The binder covers a largely loop-built surface of BioD, the ATP-dependent dethiobiotin synthetase of Synechococcus, where arginines lie among prolines and other nonpolar residues. Every structure here, and every gain, loss or tie, is a computational estimate rather than a measurement.

Target sequence: MLPSTPSQSSPDATPTALPRRLVVAGTDTGVGKTMISALLVRALAARYWKPIQAGLPPLSSEPSDSQQVQRLSGCPDSAIVPEAYGLQHPASPHWAAEQEGILLERQRLWPPEEEEYQALVVELAGGLLVPVTRHLLQIDVMGEWALPVVLVARAGLGTINHTLLSLEALRRRRIPVLGLVLNGDGFADNATVLPQLGRTRLLGHVPRLPCVEPVVLEQVWRSSGMASWWPATAPSSHG

Starting binder, an 81-residue minibinder: MNELEKEIVETALEILQEKLPGVDKEELEEIIIETLEEYLKRQGSSDLQIALFFEIKDHEIQVSVFIDEDGNLEDIIVEIR

Modelled complex:
Amino acid sequence: MLPSTPSQSSPDATPTALPRRLVVAGTDTGVGKTMISALLVRALAARYWKPIQAGLPPLSSEPSDSQQVQRLSGCPDSAIVPEAYGLQHPASPHWAAEQEGILLERQRLWPPEEEEYQALVVELAGGLLVPVTRHLLQIDVMGEWALPVVLVARAGLGTINHTLLSLEALRRRRIPVLGLVLNGDGFADNATVLPQLGRTRLLGHVPRLPCVEPVVLEQVWRSSGMASWWPATAPSSHG
Amino acid sequence: MNELEKEIVETALEILQEKLPGVDKEELEEIIIETLEEYLKRQGSSDLQIALFFEIKDHEIQVSVFIDEDGNLEDIIVEIR
């Protein structure tokens, strides 16, 4: 006689978490993608994949992004998905690969298959329009994945222009965007104006961290506002 | 729901019914509406893109809604895993 009511899915229910398989993209190189990736990997107990890593030894002495994410998040070795390509030159992927005689093949740039409910964070290299080859842009490779994007932008000077251009590139390609994360110190108004002008949502703002340590990441996850978008233990997954 | 929201629900439901014929129509409609309403509570209706994510009958569903600058539905892309 009476169907089950929609009220069990009513407005009083716990908010549905955002997807746990996602891409961390940036408006530019150096905007904080690796830090934001580490926050997400830790909070979601996610696997991490940097498809193309440039600037590996011996031509760079910097830790890889995978090494940094693992150190900051505390994830196990098994959570780090091996890069599809590791390049030594600290340069755009297309150029580094050419110098090293490596062919970057589109089919190797496909995200790992995951079991149901396993979280995955994919971190892009540089900005969206970085060339993988002279005829292939990273954004077009990523667009085939149908994974939603967290767009990381610096909070400081210049971010409005770069963020709006990035959002236009994503929209033109019908790539879903979860929202923006601001990283670093900057004008407070940017947290208001960017979602307004970009017509997308602000997921959080991570301030400049003088000491980046794993213990700080738990506090930052909550204080940035990001935690509210991925509440712990979503009921719909049958926990 | 306003007319745009009704159009989003109707269009997404039609696409999903075609892709998932074994899932109950009323169950699909209910979760689409709930997910859209939750999105709109946390973000204003002025967004040019709405991204809905939910699970039903062991499927992970991604509904990407694209709205033009005049507020009209431009495209809906549904991905099922």

Changes are always in the binder, and each candidate is compared with the best design so far.

## Candidate 1

Q: Binder loop residue D58 grazes target E116, and D75, in the third strand, forms a salt bridge with target R174. What is the likely effect of D58A with D75Y?

A: Likely a large loss in binding. No reliable bound arrangement emerges. Tyrosine cannot replace aspartate's charge, which may matter, but the two changes cannot be separated.

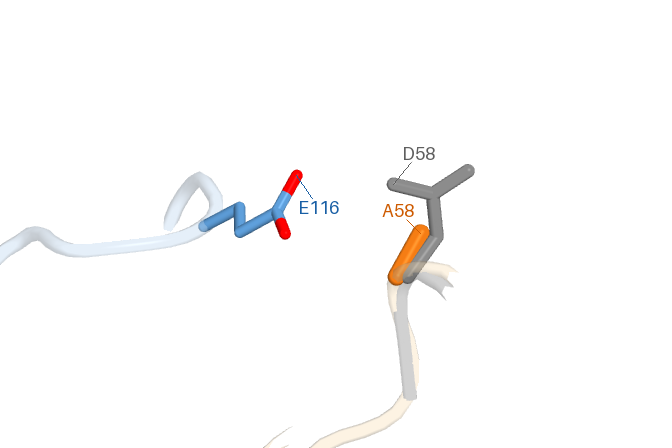
D58A near target E116, overlaid on the earlier design's pose, with the old side chain gray, the new one orange and target residues blue. In every panel, a dashed line is a polar contact in that particular model; the text goes by what most predictions agree on, which may be fewer bonds.

## Candidate 2

Q: In the binder's second helix, E38 rests on target T16; in its third strand, R81 lies against the like-charged target R21. Would E38Y with R81E leave predicted binding unaffected?

A: No, it drops. Y38 only brushes T16, and E81 sits near target E114, so the charge reversal seems to trade one repulsion for another. Either change could be responsible.

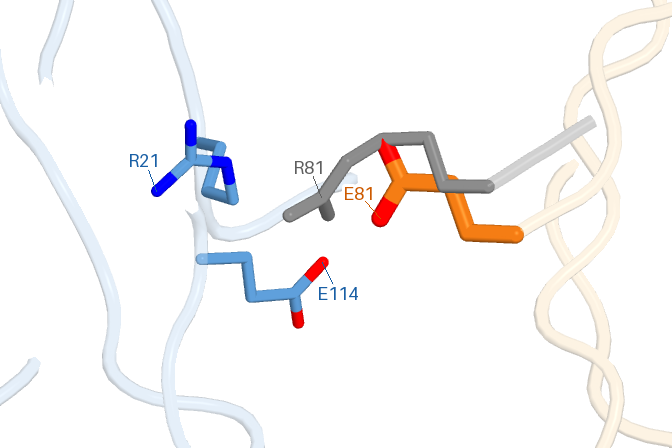
R81E with target R21 and E114.

## Candidate 3

Q: Binder loop residue L48 touches target R171 and R199 and hydrogen-bonds to both through its backbone. F53, in the first strand, covers target P19, P148 and L178. Is L48R with F53V worth pursuing?

A: No, predicted binding is far worse, and the model cannot place the binder with confidence. A positive charge among arginines and a smaller nonpolar side chain are both plausible causes.

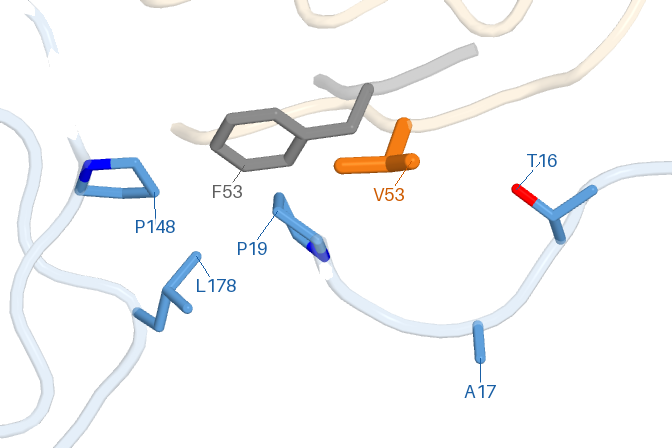
F53V with target T16, A17, P19, P148 and L178.

## Candidate 4

Q: E55, in the binder's first strand, skims target Y117, while F66, in the second, leans on target R174. Is E55D with F66W expected to enhance affinity, reduce it or be neutral?

A: To enhance it, and both changes carry forward. D55 makes no lasting contact, while W66 reaches R171 as well as R174. A broad aromatic ring suits arginine side chains, making tryptophan the likelier contributor, though it is never tested alone.

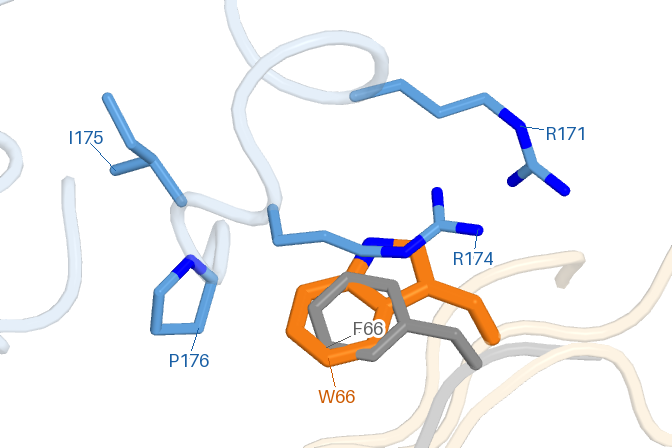
F66W with target R171, R174, I175 and P176.

## Candidate 5

Q: Binder loop residue D47 rests against target R199, and S64, in the second strand, just reaches target P176. After D47G with S64A, does predicted binding go down?

A: Yes, sharply. A64 settles onto P176, but G47 hardly meets R199, and binder S46 and L48 lose their backbone hydrogen bonds to that arginine. Glycine may loosen the loop, although this pair cannot prove it.

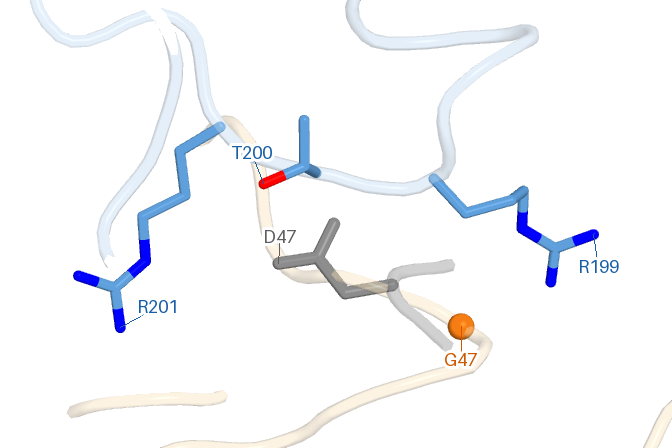
D47G with target R199, T200 and R201.

## Candidate 6

Q: Binder R81 still sits close to the positive target R21. What is the likely effect of R81I alone?

A: Likely a large loss in binding. I81 scarcely touches target E114, and binder D75 stops nestling against target R174. Removing an apparent repulsion might be expected to help, and the contacts do not explain so steep a fall.

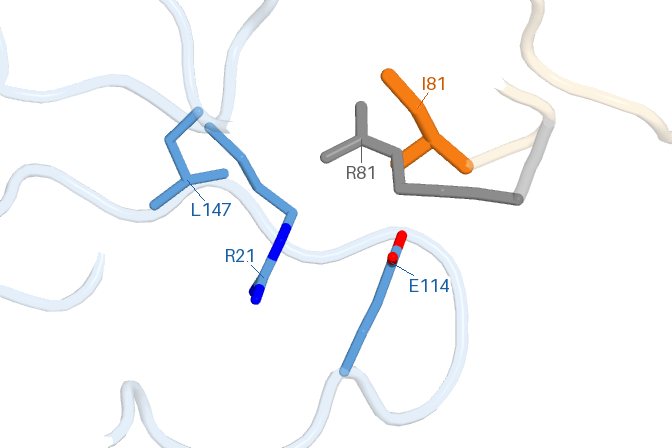
R81I with target R21, E114 and L147.

## Candidate 7

Q: A51, in the binder's first strand, makes only glancing contact with target R201. Would A51V leave predicted binding unaffected?

A: No, it rises, and V51 carries forward. Valine meets target L178, while binder Q62 and S64 gain contact with target P148 and P176, although F53 leaves P148 and L178. Valine favors strands and probably fills nonpolar space that alanine leaves open.

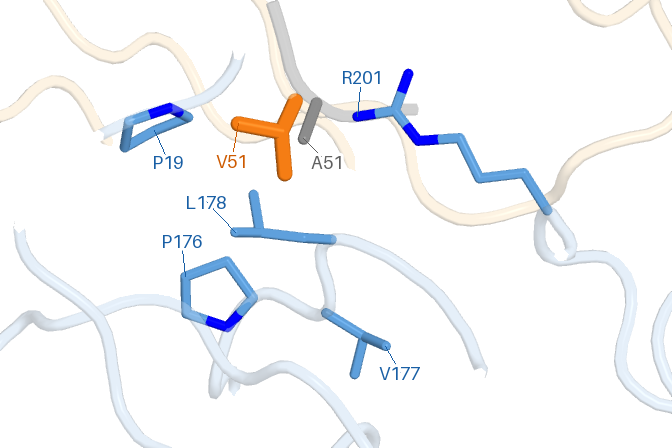
A51V with target P19, P176, V177, L178 and R201.

## Candidate 8

Q: I77, in the binder's third strand, lies against target R174. Is I77Q worth pursuing?

A: Not for binding, which is predicted to stay about the same, so I77 remains. Glutamine only grazes R174. Perhaps binder W66, E74 and D75 already engage that arginine well enough.

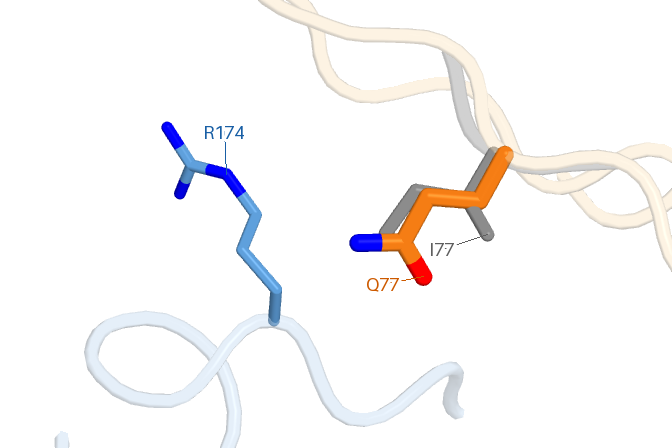
I77Q with target R174.

## Candidate 9

Q: Binder L48 touches target R199 and makes backbone hydrogen bonds to R171 and R199. How should L48M be classed for predicted affinity?

A: As affinity-reducing. Methionine keeps those bonds and adds contact with R171, while binder D47 loses touch with target T200. The contacts offer no clear explanation, though a more flexible side chain may steady the loop less well.

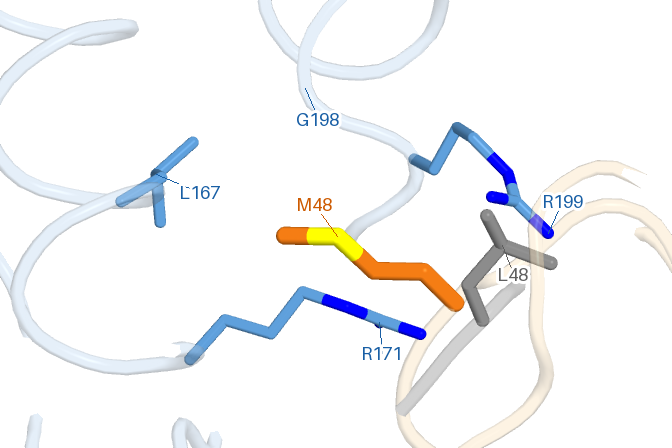
L48M with target L167, R171, G198 and R199.

## Candidate 10

Q: Binder D47 now contacts target R199 and T200. After D47Y, does predicted binding go down?

A: Yes, it does. Tyrosine extends the contact to target R201, but the backbone hydrogen bond from binder S46 to R199 disappears, as it does in the glycine candidate. The bulky ring may distort the loop.

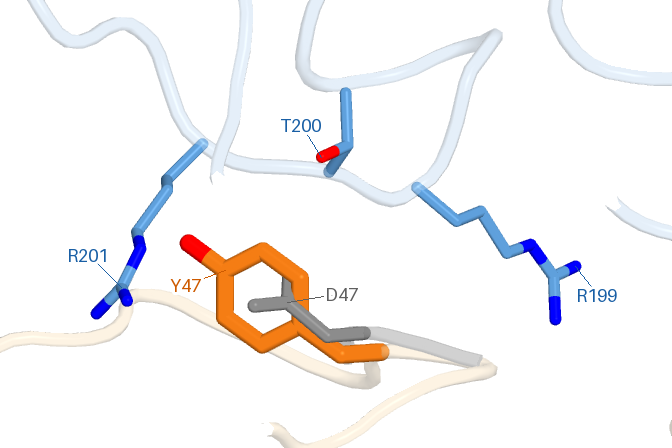
D47Y with target R199, T200 and R201.

## Candidate 11

Q: Binder F53 now lies across target L18 and P19. What is the likely effect of F53M?

A: Likely a loss in binding. Methionine retains P19 but gives up L18. A flat, rigid ring probably covers this nonpolar stretch better than a slender chain.

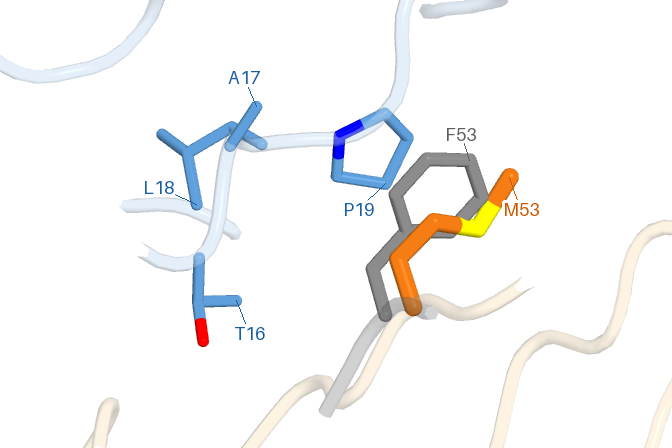
F53M with target T16, A17, L18 and P19.

## Candidate 12

Q: Binder V51 sits against target L178. Would V51Q leave predicted binding unaffected?

A: No, it drops. Glutamine meets target P176 instead, and binder Q49 and S64 lose their contact with that proline. A long polar side chain seems to crowd its neighbors where a compact nonpolar one fits.

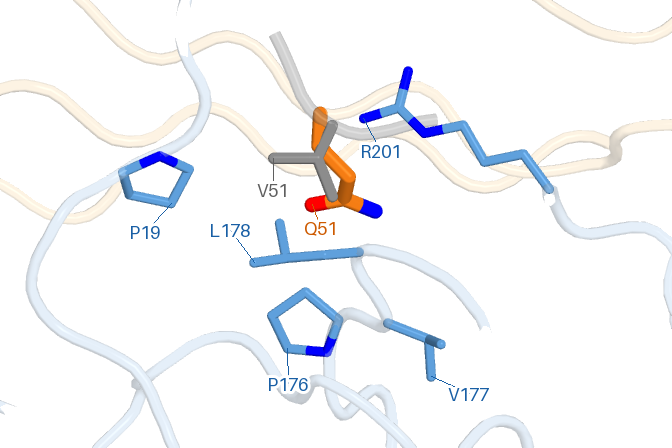
V51Q with target P19, P176, V177, L178 and R201.

## Candidate 13

Q: E79, in the binder's third strand, rests on target A146. Is E79D worth pursuing?

A: Not for binding, which is predicted to be essentially unchanged, so E79 stays. The shorter aspartate hardly reaches A146, and binder E69 gains a salt bridge with target R199. These shifts may cancel, or both may matter little.

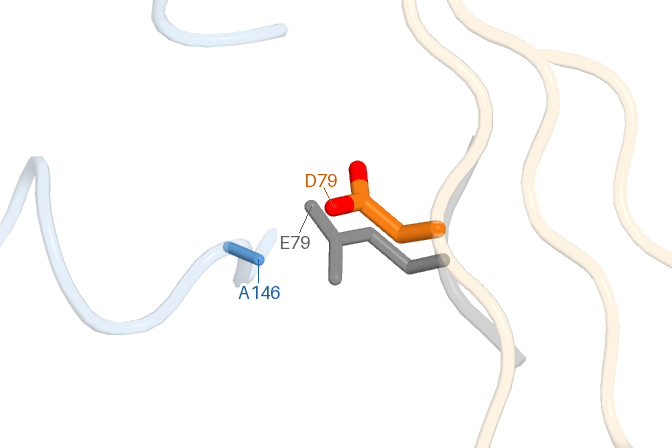
E79D with target A146.

## Candidate 14

Q: Y39, in the binder's second helix, lies against target R201, and E79 against target A146. Is Y39R with E79F expected to enhance affinity, reduce it or be neutral?

A: To reduce it. F79 keeps the A146 contact, but R39 brings a positive charge beside R201, and binder Q43 loses hold of that arginine. Repulsion is a reasonable suspect, though E79F may contribute.

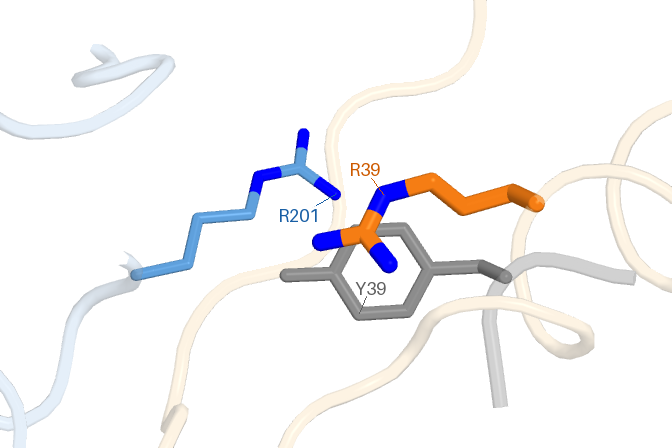
Y39R with target R201.

## Candidate 15

Q: Q62, in the binder's second strand, touches target P148. After Q62H, does predicted binding go down?

A: Yes, it falls. Histidine meets target P19 instead, while binder V51, S64 and W66 lose contact with target L178, P176 and I175, respectively. The ring may disturb how the sheet sits.

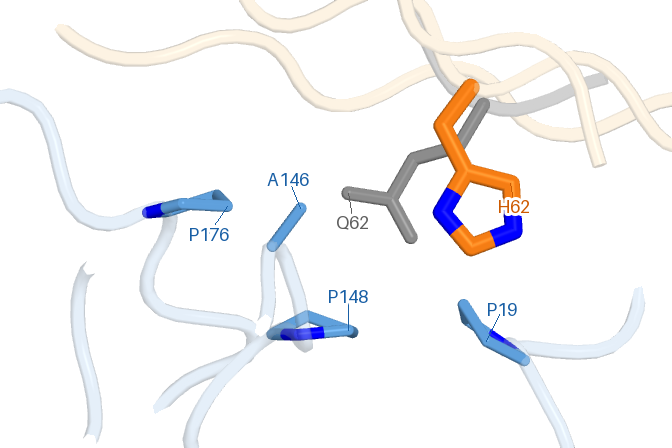
Q62H with target P19, A146, P148 and P176.

## Candidate 16

Q: Binder E38 now rests on target P15, and Q62 on target P148. What is the likely effect of E38Q with Q62S?

A: Likely no real change, and neither is kept. Q38 brushes target T16, and S62 has no stable partner. Unless the effects cancel, both original contacts seem dispensable, suggesting that histidine's trouble at 62 is its shape.

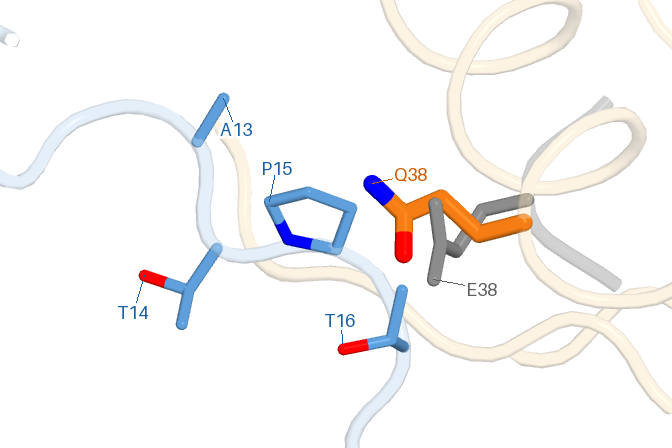
E38Q with target A13, T14, P15 and T16.

## Candidate 17

Q: Binder D47 touches target R199 and T200, while D55 has no steady partner. Would D47V with D55T leave predicted binding unaffected?

A: Yes, essentially, and the best design so far stands. T55 remains unengaged, while V47 keeps both contacts and the loop's backbone hydrogen bonds survive. Position 47 apparently depends more on moderate size than on negative charge.

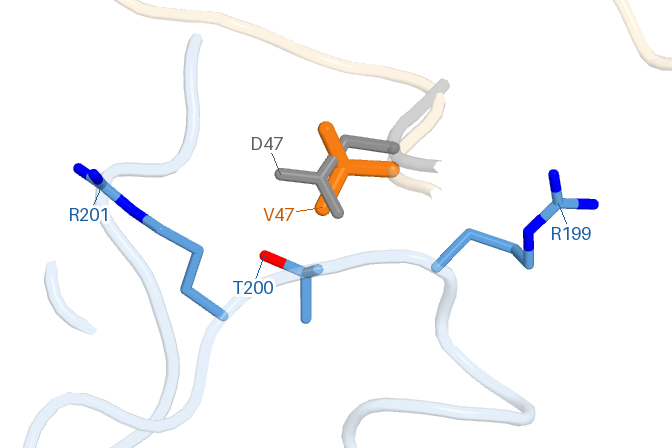
D47V with target R199, T200 and R201.

## Candidate 18

Q: Y39 and Q43, both in the binder's second helix, lie against target R201. Is Y39F with Q43G worth pursuing?

A: No, it is predicted to bind worse. F39 holds R201 and adds a backbone hydrogen bond, but G43 loses contact. Binder S46 and D47 also let go of target R199, though Q49 gains a backbone bond there. Glycine may destabilize the helix end, but neither change is isolated.

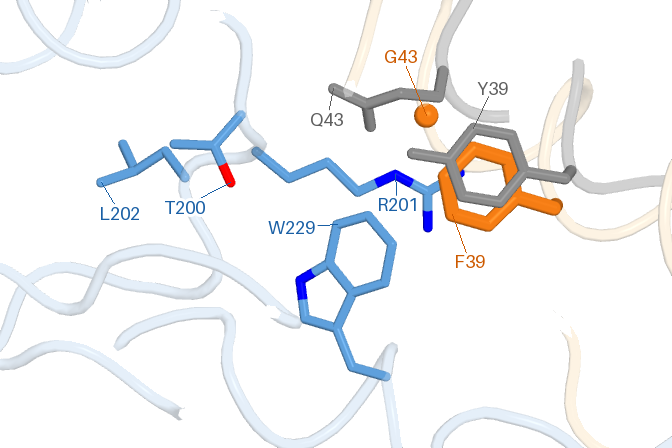
Q43G and Y39F with target T200, R201, L202 and W229.

## What this target wants

The best design overall is candidate 7, which carries A51V, E55D and F66W and is predicted to bind far better than the start, with a confidently modelled interface.

Final sequence: MNELEKEIVETALEILQEKLPGVDKEELEEIIIETLEEYLKRQGSSDLQIVLFFDIKDHEIQVSVWIDEDGNLEDIIVEIR

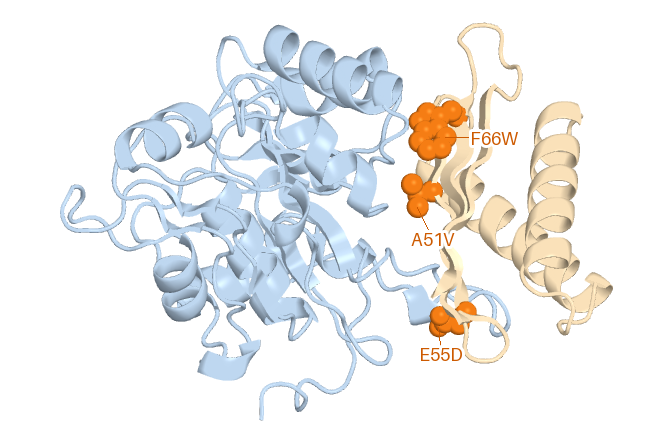
The final complex, with the target pale blue, the binder pale orange and side chains that differ from the start as orange spheres.

The predictions favor nonpolar side chains on the binder's first strand: a compact valine at 51 against target L178, and phenylalanine at 53 over target L18 and P19. Around target R171 and R174 they favor a broad aromatic, W66, alongside the salt-bridging E74 and D75, though these are not tested individually.

They also favor preserving the binder loop's backbone hydrogen bonds to target R199, with a medium-sized residue at 47 and leucine at 48. The best design retains Y39 and Q43 against target R201, and the untested R42 against target S228 and W229. R81 appears worth keeping despite its like-charged neighbor, while positions 55, 77 and 79 tolerate some substitution.

The predictions argue against glutamine at 51, methionine at 48 or 53, and the rings tried at 47 and 62. Less certainly, since the evidence comes from paired changes, they discourage glycine at 43 or 47 and new positive charges facing the target's arginines.